The binder, a nanobody, covered a patch of a peptidylprolyl isomerase where strands, helices and loops came together. Aromatic and aliphatic side chains lined much of this surface, with polar and charged groups among them. All binding effects and structures described here came from computation, not from experiment.

Target sequence: MTRLPRSTRLLWLIPLLALAGCSGGEAVTKQSIAKARKVWARAQIDDYDLDWTSSGTNNAYYRVTVRNGRVRSLEQVLPEGRTVELHPGKPEYFGVDGLFLTMAEELAQLGTDRPFGQAKGSKAVLLFTPDPKYGYPQSYRRDIVGATLPVAIDVVRFVPNPPRTKPSL

Starting nanobody: QVQLVESGGGLVQAGGSLRLSCGASGTTISDYDMGWYRQASGKQRELVASITITGKTNYADSVKGRFTISRDNAKNTVYLQMNSLKPEDTAVYYCKASVLRPLRIYEYWGQGTQVTVSS

Folding the sequences together gives this model.
Amino acid sequence: MTRLPRSTRLLWLIPLLALAGCSGGEAVTKQSIAKARKVWARAQIDDYDLDWTSSGTNNAYYRVTVRNGRVRSLEQVLPEGRTVELHPGKPEYFGVDGLFLTMAEELAQLGTDRPFGQAKGSKAVLLFTPDPKYGYPQSYRRDIVGATLPVAIDVVRFVPNPPRTKPSL
Amino acid sequence: QVQLVESGGGLVQAGGSLRLSCGASGTTISDYDMGWYRQASGKQRELVASITITGKTNYADSVKGRFTISRDNAKNTVYLQMNSLKPEDTAVYYCKASVLRPLRIYEYWGQGTQVTVSS
């Protein structure tokens, strides 16, 4: 048995056409952020687990636990599955409220002299998809005309009101 | 637009003391972890001391017990009290403000202030 047939390579040519293009989502505006924040506030979730990714200028997988409205742990998950505990001064930027704040800060960049480090007047498209049940930013996208590095946030796991774990030692 | 300006460096005899200050403009330091770094001629920049938003401190082993970092958020200023100075503390000292955010790390550096400790 010396060589595999060439026909096994042809299976990979078709899936590339099925890539989702610019998926839907609504424009990031003060109003759309406020609407999603109201849905989130009505849910009154004080305890949750949240896994989310960033891609673009910072590629990371974050694992966040929130208890009593506060971030109790923040980890980065490495590609091999190992985790590293992170201790930033304001870990709350990595929970749901922090993601809303991040979108608001991104929107505010449009009014600056060098938005996202680009020339003034550069066209940027900011889109997000709120979770229909809980309102949290399920996804966020920033594309800049003429830039090669789109930015994304994706929530990949959200668990509201998880069971309490027994304290260790 | 965030600017950090160090002051208080100079020439001092071994065993002496200096107090470095880092004043911030364009933001409030209450939102940042703050740190002091130093770079001796021909060497890599190294962490000297850091202080988190909540006031938790960390020190390089070479300065523990001699240096103290503090923050005064009302004055928008971070300090490094340097006691029992040694010739090996001679370096340019840099102030750093940093915060980890969802899409990137924001880092700002001052221009540095020279500290020279003579034997």

Residues are numbered sequentially along each chain, not by an antibody scheme. At the start, CDR3 made most of the contacts. From CDR1, D31 formed a salt bridge with target K90 and D33 hydrogen-bonded to the backbone of target G89. Each step altered the template, meaning the best design so far, which was replaced only when a variant outranked it.

The first step was L103P in CDR3. The leucine lay against target T102, E106, V151 and I153, and its backbone hydrogen-bonded to target T57. With proline introduced, the predicted verdict was impaired binding. No reliable pose emerged. Proline lacks an amide hydrogen and restricts the backbone, either of which may have disturbed the loop.

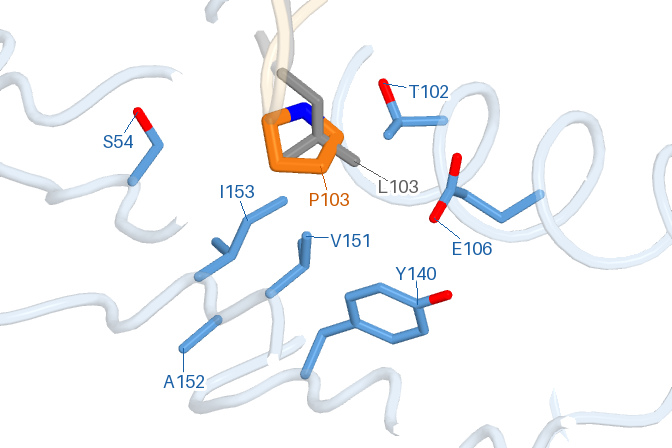
L103P near target T102, E106, V151 and I153; in the close-ups, old side chains are gray, new ones orange and target residues blue. The close-ups each come from a single predicted structure, whose polar contacts are dashed; the description keeps to bonds found in a majority of the models.

Next came R101W with P102M. The arginine contacted target Y93 and paired with target E105, while the proline sat among target W52, Y93, L99 and T102. Compared with the template, this variant showed a large loss of predicted affinity. Its placement was uncertain, and neither change could be blamed individually.

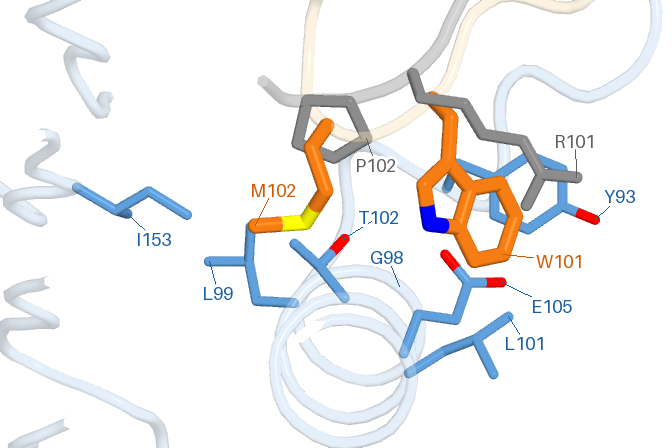
R101W and P102M, laid onto the earlier design's pose, near target Y93, L99, T102 and E105.

P102Y then altered only the proline beside target W52 and Y93. In this binder, the change sharply reduced predicted binding. The model found no dependable pose. Proline's compact ring probably both fitted between the aromatics and shaped the loop, two jobs for which tyrosine is poorly suited.

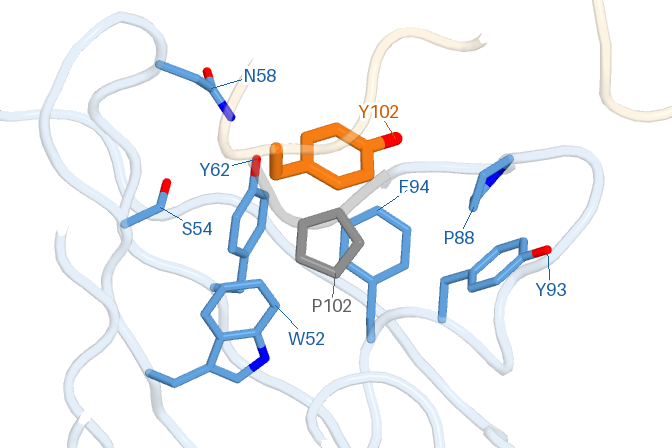
P102Y with target W52, Y62, Y93 and F94.

V99I lengthened a CDR3 side chain that only grazed target Y93. It was predicted to benefit binding and entered the template. The isoleucine brushed target K90 instead. So light a contact hardly explained the gain, though the extra carbon may have helped settle the loop.

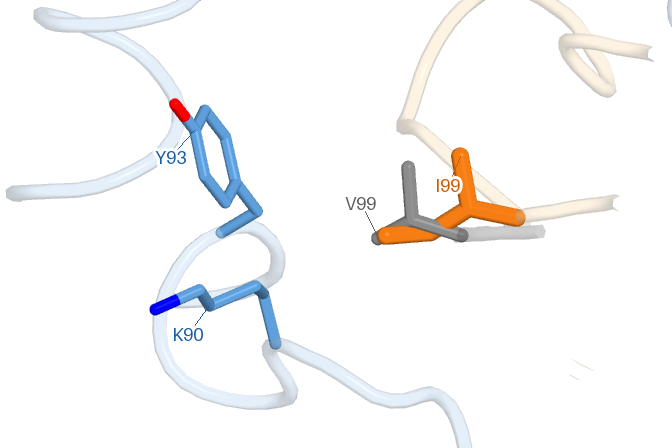
V99I beside target K90 and Y93.

R101T shortened the residue resting on target Y93. Benchmarked against the template, the variant ranked lower for predicted binding. Threonine made only glancing contact with target N58, Y93 and F94, and binder D31 lost its salt bridge to target K90. The side chain was probably too short to cover the tyrosine ring.

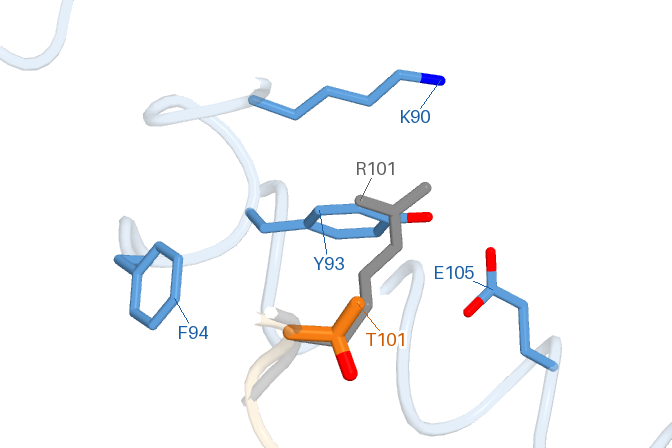
R101T with target K90, Y93, F94 and E105.

The next step combined L100A and L103F. Binder L100 leaned on target F94, and binder L103 on target T102, E106, V151 and I153. The pair was expected to bind far more loosely than the template. No trustworthy pose remained to show whether lost packing at one position or added bulk at the other mattered more.

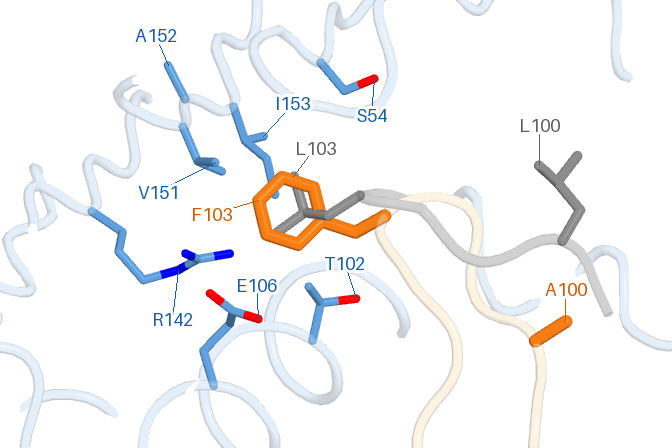
L100A and L103F, with target T102, E106, V151 and I153.

In CDR2, I53G removed a side chain that lay against target P88 and G89. The computed verdict was impaired binding. Glycine scarcely reached target G89, and the salt bridge from binder D31 disappeared. Some nonpolar bulk seemed necessary against this target loop.

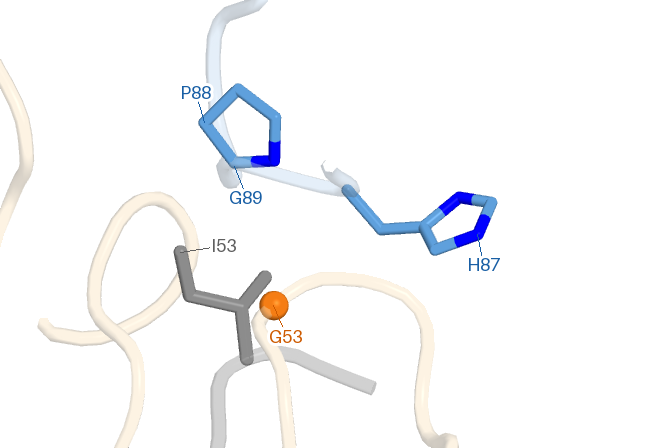
I53G next to target H87, P88 and G89.

T54V and P102A were tried together. The CDR2 threonine just touched target H87, while the proline nestled against target W52, Y93 and T102. Relative to the template, predicted affinity fell steeply. The binder could not be placed with confidence. Losing the proline was a plausible cause, given P102Y, but T54V was never tested alone.

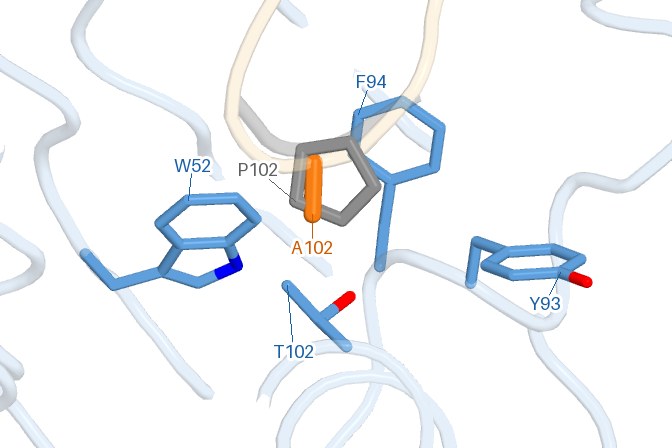
P102A among target W52, Y93, F94 and T102.

Another pairing, I99P with R101Q, replaced a light contact with target K90 and the packing on target Y93. Together these changes greatly reduced predicted binding. No credible pose resulted. A second proline might have distorted CDR3, although its effect could not be separated from the glutamine's.

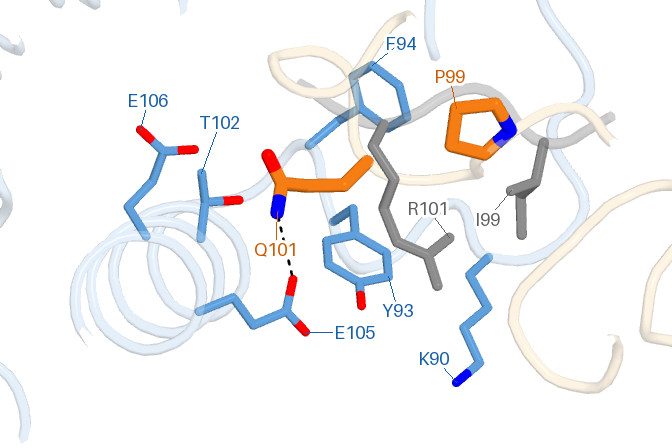
I99P and R101Q near target K90, Y93, F94 and E105.

R101I put a branched hydrocarbon where arginine met target Y93. It was predicted to be detrimental. Isoleucine still packed on the tyrosine, but the pose shifted. Binder D33 gained a hydrogen bond to the target G89 backbone, binder I53 reached target K90, and binder P102 traded target T102 for F94. The salt bridge from binder D31 was lost. Apparently, hydrophobicity alone could not replace a long, flexible side chain.

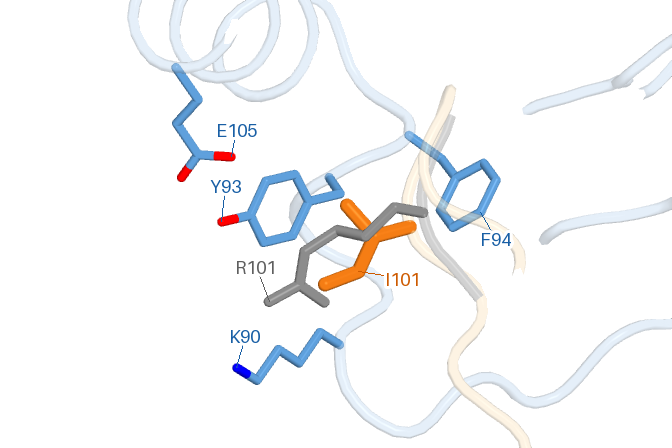
R101I with target K90, Y93, F94 and E105.

L103Y brought an aromatic ring to the leucine's site beside target T102, E106, V151 and I153. Against the template, the variant ranked far lower for predicted binding. Its pose was unresolved, but the result suggested that this site had little room for a large, rigid side chain.

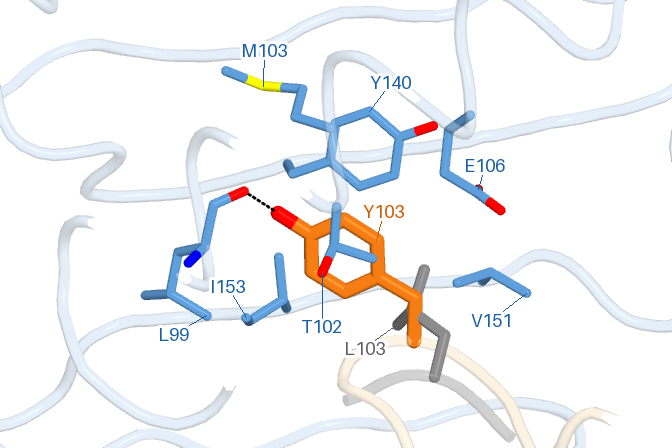
L103Y near target T102, E106, Y140, V151 and I153.

R101G stripped away the side chain lying on target Y93. This variant was expected to bind more loosely. Glycine made only faint contact with target N58, Y93 and F94, and binder D31 again lost its salt bridge. As with threonine, poor coverage of the tyrosine was a likely cause.

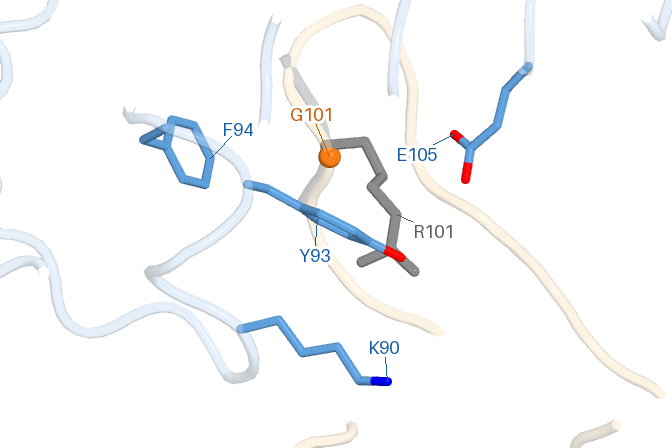
R101G with target K90, Y93, F94 and E105.

L100F enlarged the residue that leaned on target F94. The predicted verdict was weaker binding. Phenylalanine kept that contact and added target P88, while binder D33 gained a hydrogen bond to the target G89 backbone. These additions did not explain the loss, a reminder that more contacts need not mean a better fit.

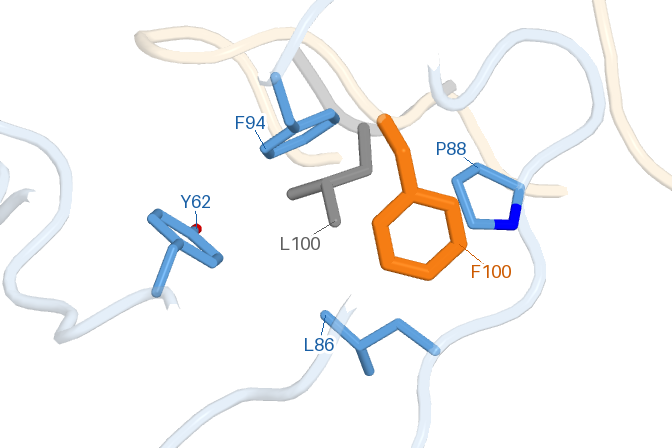
L100F among target Y62, L86, P88 and F94.

I99Y replaced the isoleucine that brushed target K90. Compared with the template, it showed a large loss of computed affinity. The tyrosine held no stable contact with the target. Its ring may have disrupted a part of CDR3 that accommodated the smaller valine and isoleucine.

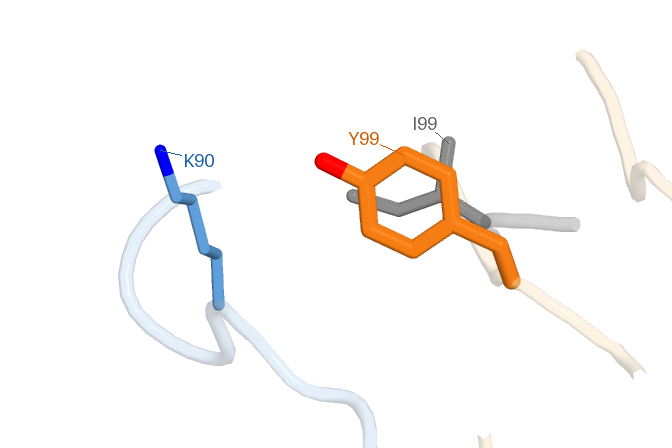
I99Y and target K90.

L103K placed a charge where leucine met target T102, E106, V151 and I153. The change strongly reduced predicted binding. No convincing pose was found. Although target E106 offered a possible partner, burying an amino group against the nonpolar strand residues was probably too costly.

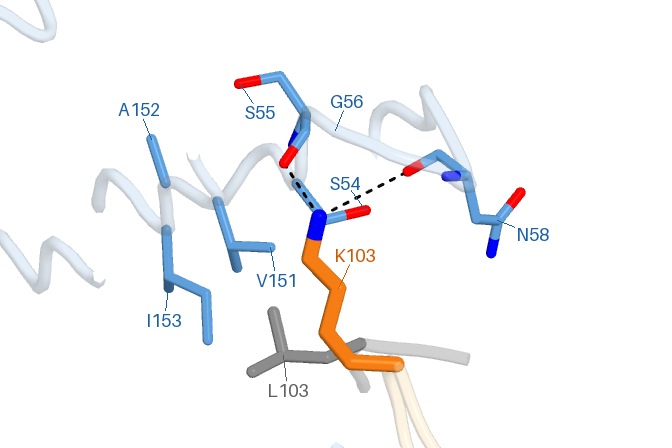
L103K near target S54, N58, V151 and I153.

I53V trimmed one carbon from the CDR2 residue on target P88 and G89. It was predicted to be beneficial and joined V99I in the template. Valine kept the packing on G89 but not on P88. Taken with I53G, this suggested that a small branched side chain fitted best, though the contacts alone did not show why.

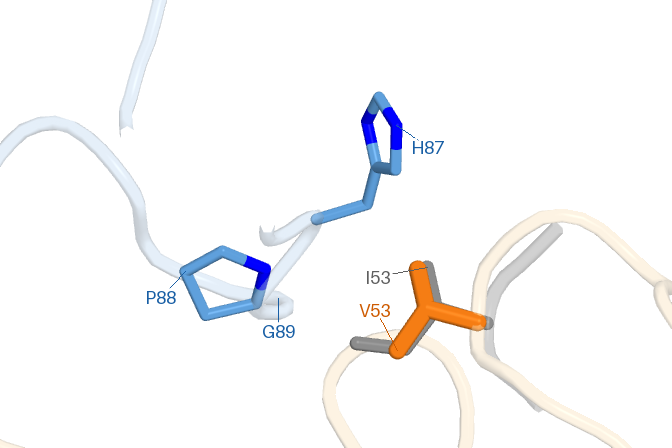
I53V next to target H87, P88 and G89.

R101M was then combined with L103V. In this template, the arginine packed on and hydrogen-bonded to target Y93 and formed a salt bridge with target E105. The leucine touched target T102, E106, V151 and I153, with a backbone hydrogen bond to target T57. The variant ranked higher for predicted binding, and both changes were kept.

Methionine stayed on target Y93 and made a backbone hydrogen bond to target N58. Valine retained target T57, V151 and I153. Binder I99 now packed on target K90, and the backbone of binder P102 bonded to target S54. The salt bridges from binder positions 31 and 101 were both gone, so neither appeared essential. Methionine may have preserved arginine's reach while valine let the loop settle closer, but neither change was isolated.

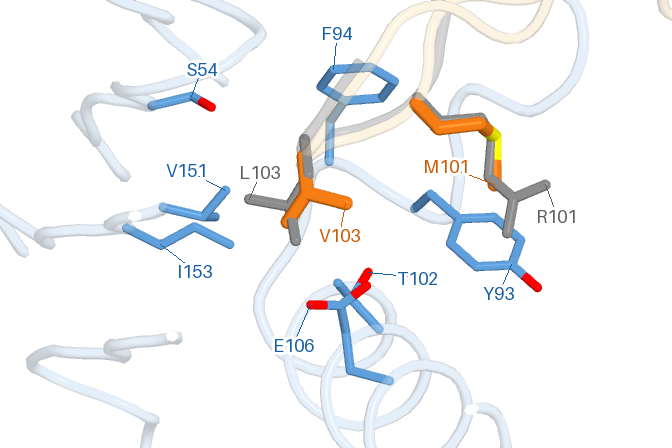
R101M and L103V with target S54, Y93, V151 and I153.

The best design overall carried I53V, V99I, R101M and L103V. It ranked far above the start for predicted binding, and its interface was modelled with confidence.

Final sequence: QVQLVESGGGLVQAGGSLRLSCGASGTTISDYDMGWYRQASGKQRELVASITVTGKTNYADSVKGRFTISRDNAKNTVYLQMNSLKPEDTAVYYCKASILMPVRIYEYWGQGTQVTVSS

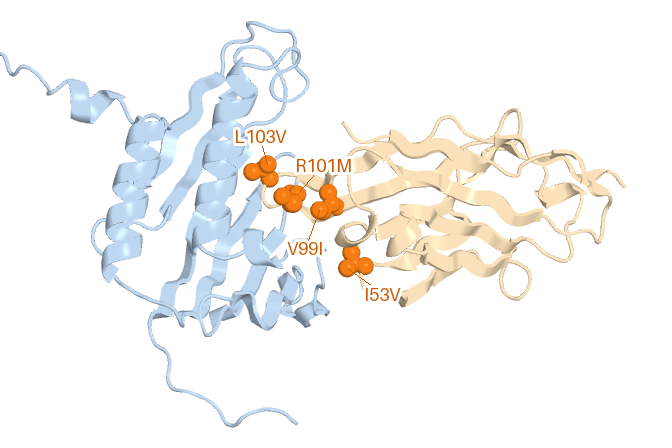
The final complex, with the target pale blue, the binder pale orange and side chains that differ from the start as orange spheres.

For this target, the predictions favored a largely nonpolar CDR3 with closely matched side-chain sizes. Binder positions 100 to 103 carried the core of the interface: leucine on target F94, a long, flexible residue such as methionine on target Y93, proline against target W52, Y93 and T102, and a modest aliphatic residue on target V151 and I153. Backbone hydrogen bonds from binder positions 101, 102, 103 and 105 tied the loop to target S54, T57 and N58. At the edge, the preferred residues were isoleucine at binder position 99, against target K90, and valine at binder position 53, against target G89.

The predictions argued against replacing binder P102, and against aromatic rings at binder positions 99, 100 and 103. They also disfavored proline or lysine at 103, short or beta-branched residues at 101, and glycine at 53. Snug packing appeared to matter more than keeping salt bridges.